# Fitting a minibinder to the surface of PrtN

How does a small protein grip a surface that mixes oily side chains with charged ones? Nonpolar groups tend to favor burial, while charges pay a price for leaving water unless they find a partner. Our site on the pyocin activator protein PrtN, from Oxalobacteraceae, has both kinds, spread over a helix and the loop that follows it.

The target sequence is: MKAQMFLVMKYERMTMTLAEVCDEISMETGTAHNKISAGTFPIPTRKEGRNRVADVRDVGEYLDRQRQAAKEAHETRH

The starting design, a helical minibinder of 80 residues, is: SMSAEEQKALLRKMGRKLRRLARKLKEGIRKGKNLRKYREILNVIEVMLDYLFENFPEAGREFAEELGFEELKAEFEALQ

The predicted pose of the binder on its target:
């Protein structure tokens, strides 16, 4: 199952707050803020009022890429 | 890949969520307010149904029919 379907079922929204994204990708919020400031955060975000949010589809694509990269790295060693 | 038991559990969970979300959308149509919020609920339902149509097409057809989703969507769009 694509990660975005898991996220859509969990959050029942098309967007996630940065805190929610951090929880899903196991990153400290302080680290995420630093990466956003540096332009290195791996998921597109935008300001929506006072909140920074990401689209669940973009978060899902990131998670799927990380899973695929880890799978490929594992296969290369073996 | 998912086992038959995992597939059944997934479909039950998706069915429960789709029914609840459809009820919320019906309530939003009745109220006629917060259309952006209810547009988002509509989009979530569509993403879930698209997944079902791609991966479990019989279940997707059954849920879409149970929800009366095409009629519900048309009712919502008429408020725009």
């Amino acid at each position: 199952m694509k990660a975005q379907m898991f996220l859509v079922m969990k959050y029942e929204r098309m967007t996630m707050t940065l805190a929610e994204v951090c929880d899903e990708i196991s990153m400290e919020t302080g680290t995420a803020h630093n990466k956003i400031s540096a332009g290195t955060f791996p998921i597109p975000t935008r300001k929506e009022g006072r909140n920074r949010v990401a689209d669940v589809r973009d978060v899902g694509e990131y998670l799927d890429r990380q899973r695929q990269a880890a799978k490929e790295a594992h296969e290369t060693r073996h | 890949s998912m086992s038959a038991e995992e597939q059944k559990a997934l479909l039950r969970k998706m069915g429960r969520k789709l029914r609840r979300l459809a009820r919320k959308l019906k309530e939003g149509i009745r109220k006629g307010k917060n259309l952006r919020k209810y547009r988002e609920i509509l989009n979530v339902i569509e993403v879930m149904l698209d997944y079902l149509f791609e991966n479990f097409p019989e279940a997707g057809r059954e849920f879409a029919e149970e929800l009366g989703f095409e009629e519900l969507k048309a009712e919502f769009e008429a408020l725009q």

Each mutant is made from the best design so far and compared with it. All structures and binding changes here are computational predictions, not experimental observations.

## Along the binder's first two helices

Would K to M at position 8 make a stronger or weaker binder? Neither: predicted binding is comparable, and K stays. This position on the first helix has no lasting contact with the target as K or as M, so the new nonpolar side chain finds nothing there to cover.

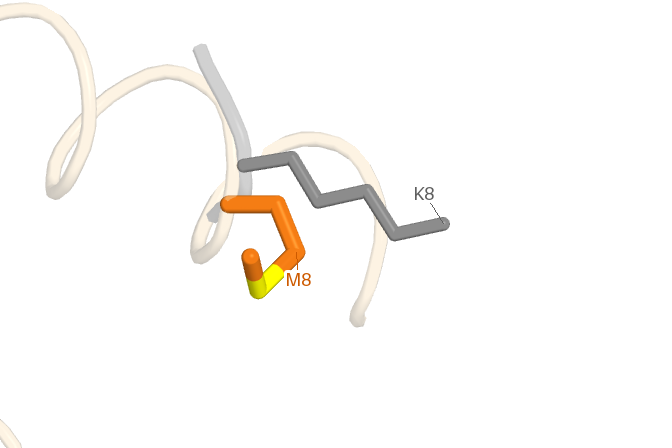
K to M at position 8, with the old side chain gray and the new one orange; target residues, blue in other close-ups, are too distant to be drawn. Only one of the repeated predictions is pictured each time, with dashes for its possible hydrogen bonds; the discussion ignores those that don't recur across predictions.

Does V to Y at position 44 improve binding? No, predicted binding is worse. From the second helix, V sits against the target's V8, E12, R13 and M14. Y adds a hydrogen bond to the backbone of target V8 but loses R13, and the binder's L10, M14 and K17 each give up a contact. The ring is probably too large for this spot.

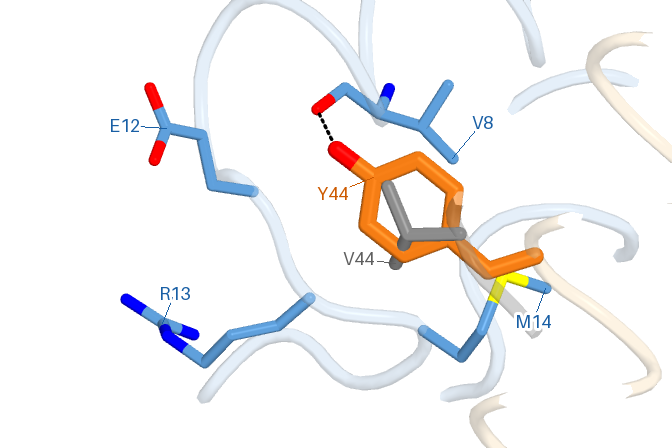
V to Y at position 44, with target V8, E12, R13 and M14.

Is affinity gained or lost with K to T at position 13 plus N to M at position 43? It is predicted to rise, and both substitutions carry forward. Position 13 still rests on target M9 and position 43 on target M14, while binder E40 picks up target R13. Less polar neighbors may suit those methionines, but neither substitution can be credited alone.

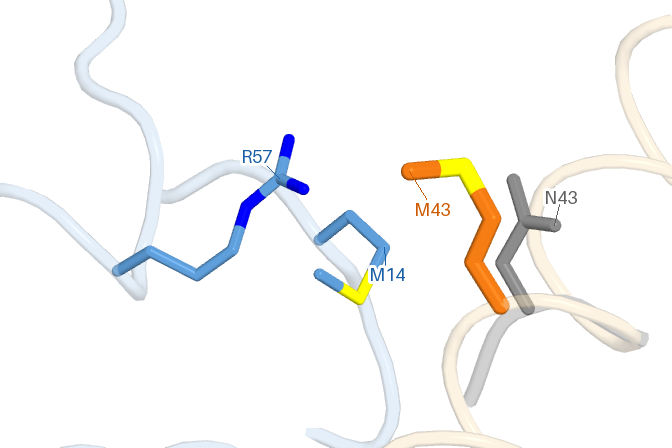
N to M at position 43, with target M14 and R57.

With V to A at position 44, should we expect a stronger or weaker binder? A weaker one is predicted. Where V nestles among target V8, E12, R13 and M14, A only grazes them, and binder E40 loses target R13. Since Y also does worse, the space seems to call for an intermediate size.

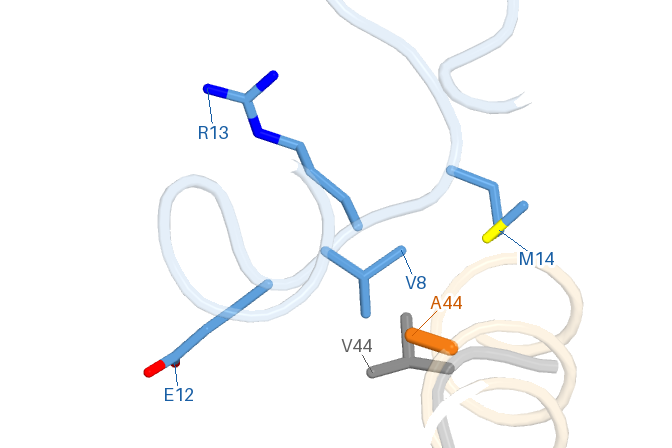
V to A at position 44, with target V8, E12, R13 and M14.

Does R to N at position 36 help the binder hold on? No, computed binding stays about the same, so R remains. Although this position is on the second helix, neither side chain keeps in touch with the target, which probably explains why removing the charge matters little.

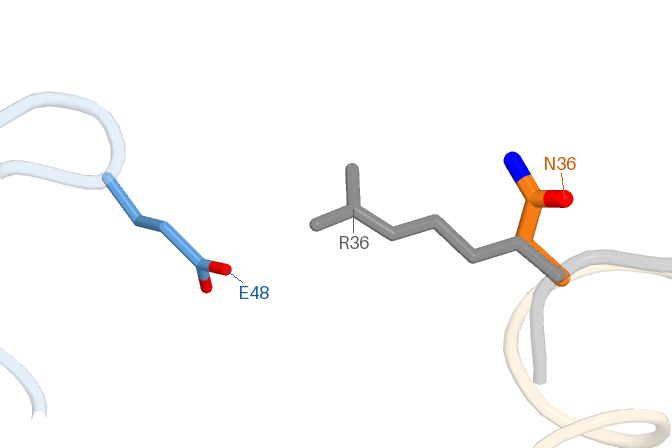
R to N at position 36, with target E48.

## Around the target's helix and loop

What does R to V at position 20 do to affinity? The mutant loses predicted affinity. R reaches from the first helix to form a salt bridge, a pairing of opposite charges, with target E12. Short, neutral V has no stable contact with the target, and the missing bridge is the likely cost.

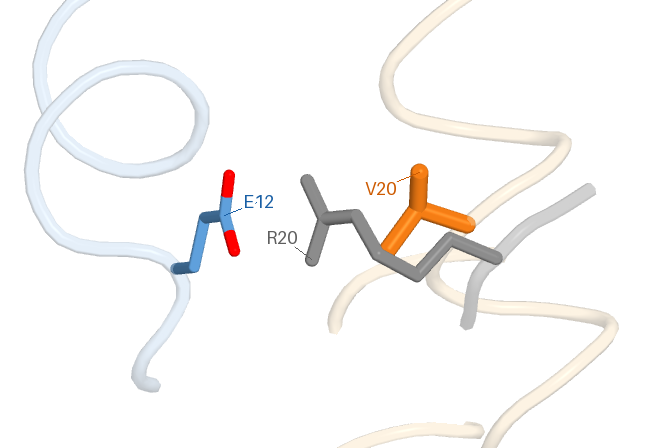
R to V at position 20, with target E12.

Would Y to V at position 51 strengthen or weaken the binder? It weakens modelled binding. Y, on the second helix, lies against target M1 and M5, whereas V meets Q4 and M5. Other contacts shift: binder E54 gains a salt bridge with target K2, but binder V44 loses target V8, and binder M48 trades target M5 for V8. The new contacts apparently cannot replace a broad aromatic ring.

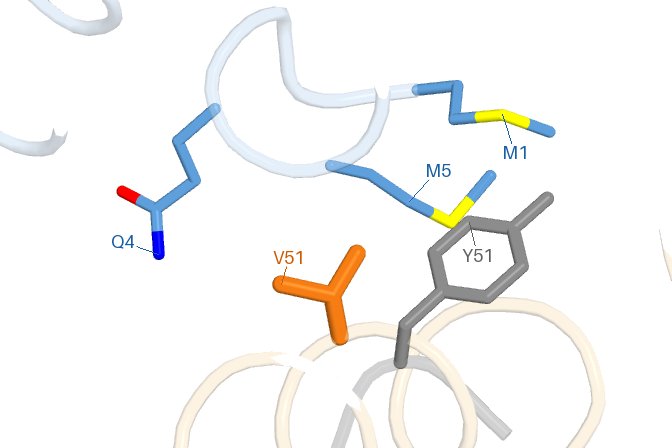
Y to V at position 51, with target M1, Q4 and M5.

Does K to N at position 17 give better binding? No, the prediction is worse. K lies along target M9, hydrogen bonds to its backbone and pairs with target E12. N merely brushes M9. Binder K24 picks up a salt bridge to E12, but the binder's M14 and V44 each lose a nonpolar contact. Both the length and the charge of K probably count.

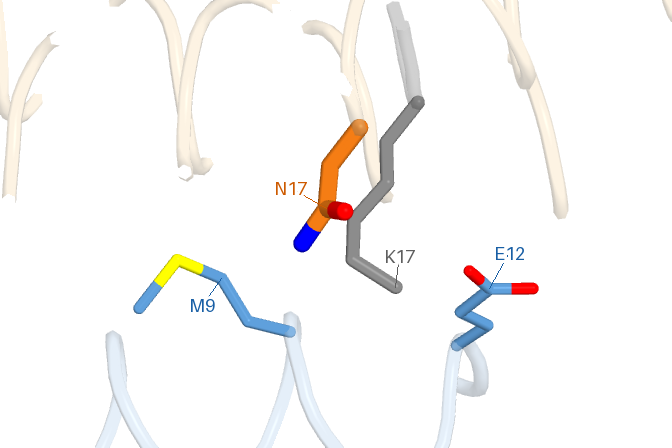
K to N at position 17, with target M9 and E12.

Does the mutant with L to K at position 21 gain or lose affinity? It is predicted to lose. L, on the first helix, hardly reaches target E12, while K presses against it and forms a salt bridge. However, binder L10 loses target M9, binder K17 loses its backbone hydrogen bond, and binder V44 loses E12. With binder K17 and R20 already paired to E12, another positive charge may not repay the cost of leaving water.

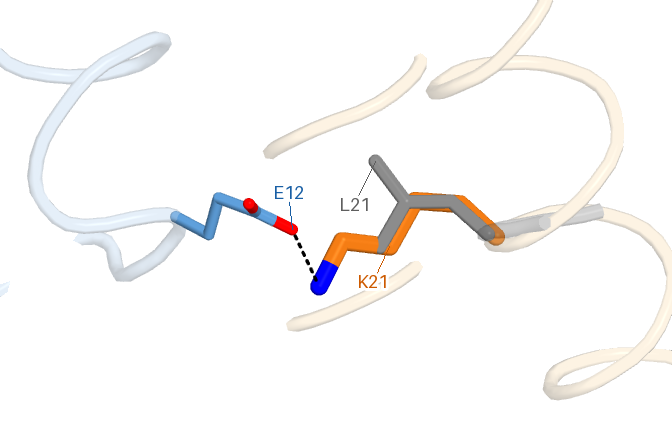
L to K at position 21, with target E12.

If we combine V to I at position 47 with M to D at position 48, is the binder stronger or weaker? It is predicted to be far weaker, with no reliable placement on the target. Beforehand, V47 touches target Q4, V8 and M14, and M48 touches target M5. Putting a negative charge against that oily surface is a plausible cause, though the pair leaves the blame unresolved.

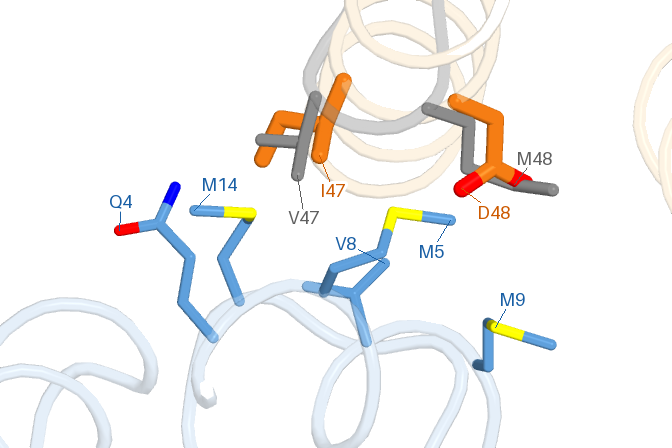
V to I at position 47 and M to D at position 48, with target Q4, M5, V8, M9 and M14.

## From the binder's fourth helix to the target's loop

Can E to K at position 75 tighten binding? No, predicted binding is essentially level, and E is retained. Reversing a charge is chemically drastic, but neither version of this fourth-helix residue engages the target.

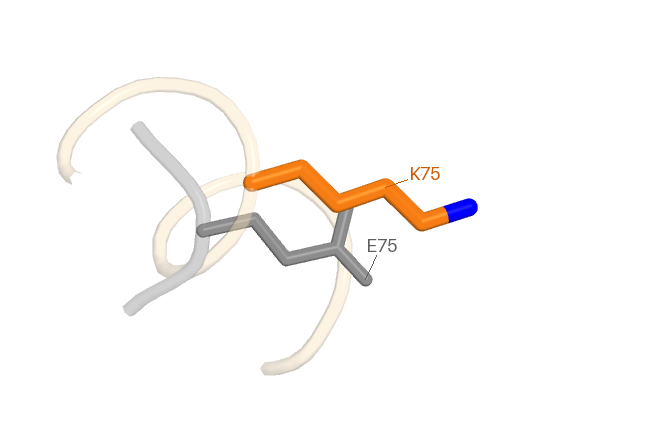
E to K at position 75, with no target residue near enough to draw.

Which way does affinity move with E to W at position 40? Computed affinity falls sharply. E, on the second helix, lies against target R13 and M14 and hydrogen bonds to the latter's backbone. W keeps only the packing against M14, while binder V44 loses target E12 and binder M48 loses target M5. Bulk seems a poor replacement for that hydrogen bond.

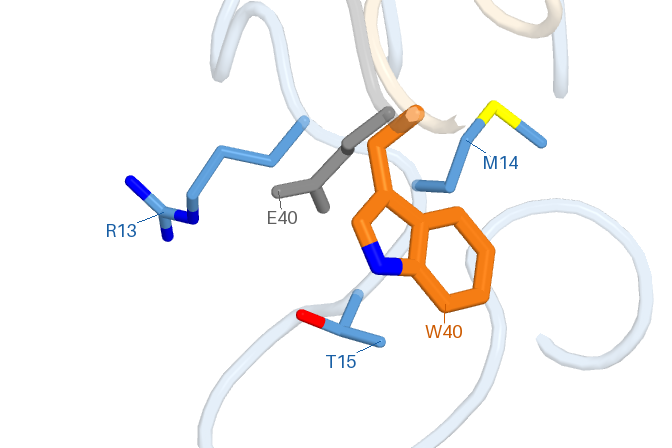
E to W at position 40, with target R13, M14 and T15.

Would R to I at position 20 leave a stronger or weaker binder? Weaker, according to the prediction. Like V, I gives up the salt bridge to target E12 and establishes nothing in its place. The two mutants suggest that this position needs reach and a positive charge.

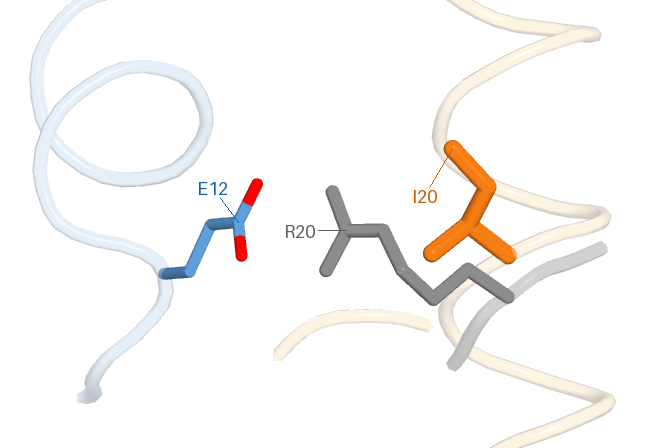
R to I at position 20, with target E12.

Does binding improve with L to K at position 10 plus E to Y at position 40? No, it is predicted to be far worse, and the complex has no convincing arrangement. The pair puts a charge where L meets target M9 and removes the acidic group that bonds to the backbone of target M14. The earlier W mutant makes position 40 a suspect, but either substitution could contribute.

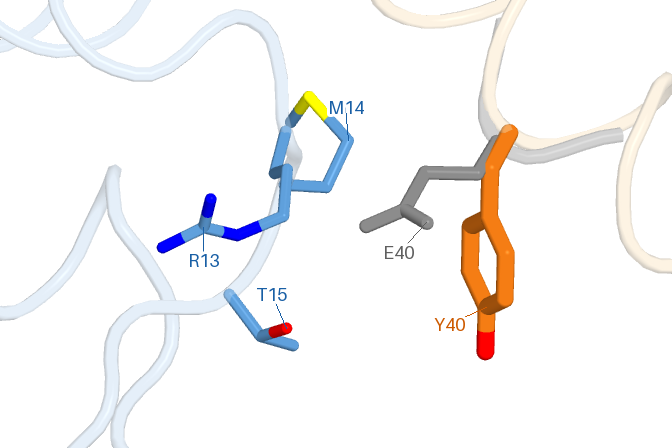
E to Y at position 40, with target R13, M14 and T15.

Does L to F at position 21 raise or lower affinity? It raises predicted affinity, and F joins the best design so far. The ring rests against target E12, which L only skims. Binder M48 gains target M9 and binder Y51 gains target F6. The same contacts disappear as with K at this position, so those losses alone cannot explain either outcome. An uncharged ring, with the added packing elsewhere, may make the difference.

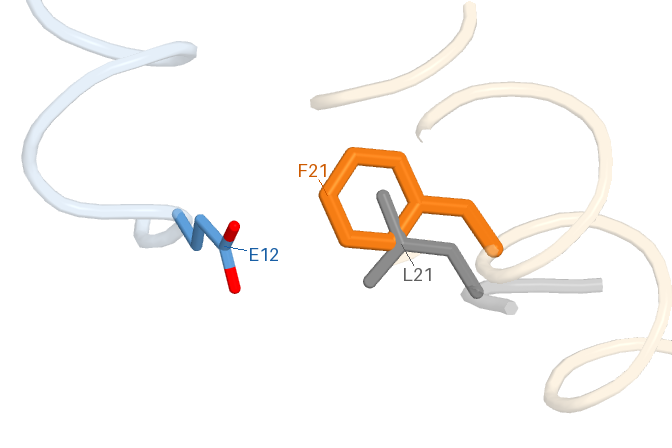
L to F at position 21, with target E12.

## The face of the binder's second helix

Is the binder stronger or weaker with V to I at position 44? It is predicted to be stronger, and I is kept. With F21 in place, V touches only target R13 and M14. I also reaches target V8 and E12. One extra carbon appears to fill the space without the disruption that accompanies Y.

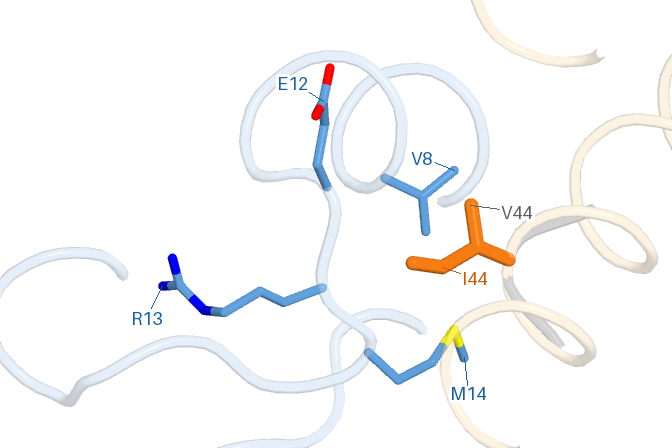
V to I at position 44, with target V8, E12, R13 and M14.

Does M to E at position 43 make for better binding? No, modelled binding is about the same, so M stays. Both side chains lean on target M14. E may do so with its carbon stem while leaving its charge in water, which would explain this tolerance.

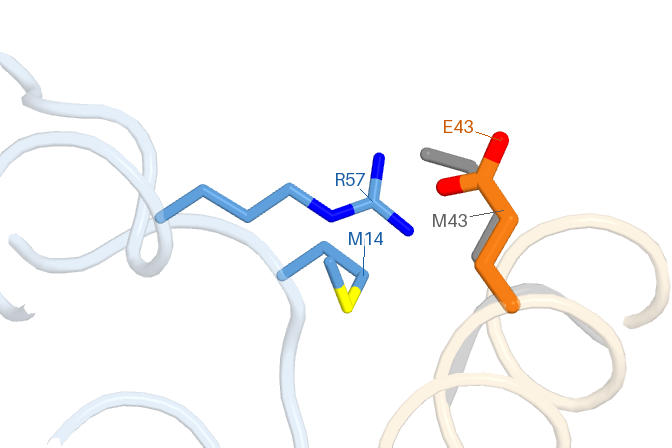
M to E at position 43, with target M14 and R57.

Is V to F at position 47 a gain or a loss in affinity? It is a predicted loss. F keeps V's contacts with target Q4, M5, V8 and M14 and adds R57. Binder K17 regains its backbone hydrogen bond, but binder L10 and Y51 lose target F6, and binder M48 shifts from target M9 to M5. The larger side chain may push its neighbors into a poorer fit.

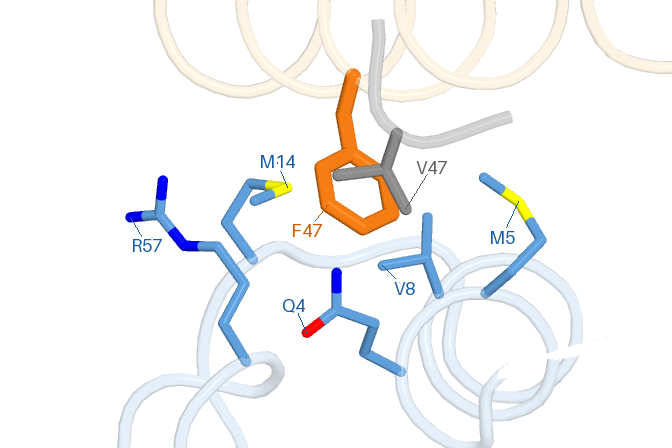
V to F at position 47, with target Q4, M5, V8, M14 and R57.

Would Y to I at position 51 produce a stronger or weaker binder? A far weaker one is predicted. Y covers target M5 and F6, whereas I meets M1, K2, Q4 and M5. Binder N55 and F56 also reach target M1, but binder I44 loses target V8 and binder V47 loses target M5. As with V here, contacts at the target's tip seem unable to make up for lost central packing.

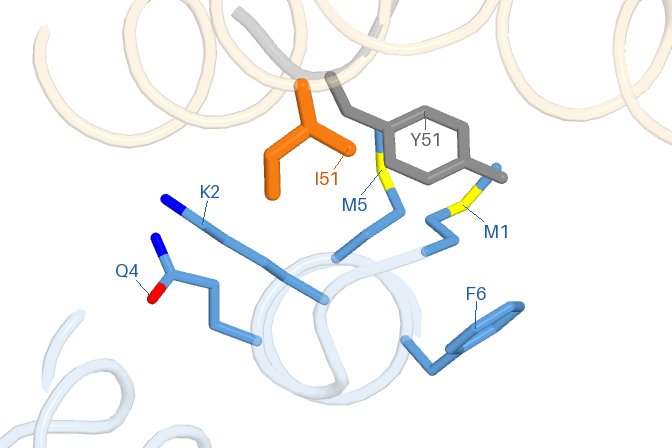
Y to I at position 51, with target M1, K2, Q4, M5 and F6.

## The whole interface

The best design overall carries K to T at position 13, L to F at position 21, N to M at position 43 and V to I at position 44. It is predicted to bind far better than the start, with a confidently modelled interface.

Its sequence is: SMSAEEQKALLRTMGRKLRRFARKLKEGIRKGKNLRKYREILMIIEVMLDYLFENFPEAGREFAEELGFEELKAEFEALQ

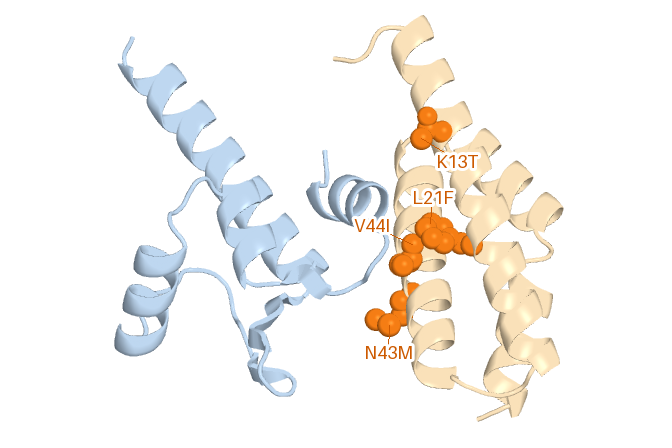
The final complex, with the target pale blue, the binder pale orange and the side chains that differ from the start as orange spheres.

What does PrtN want from a binder? The predictions favor a closely fitted, mostly nonpolar face built from two helices. On the first, binder L10, T13 and M14 gather around target M9. On the second, binder I44, V47, M48 and Y51 together cover target M5, F6, V8, M9 and M14. Position 44 does best with medium-sized, branched I, position 47 prefers compact V to F, and position 51 prefers aromatic Y to V or I.

At the target's loop, the predictions favor long, positive side chains at binder positions 17 and 20 to pair with target E12, and an uncharged ring beside them at 21. They also favor E at binder position 40, where it can hydrogen bond to the target's backbone. Position 43 accepts M or E, and the substitutions tried outside the interface, at 8, 36 and 75, change little.

The predictions argue against shrinking position 44, placing large rings at 40, 44 or 47, and adding a positive charge at 21. Charges at 10 and 48 are suspect too, although each is tested only alongside another substitution. On this surface, a new salt bridge or hydrogen bond has to be weighed against the packing it may displace.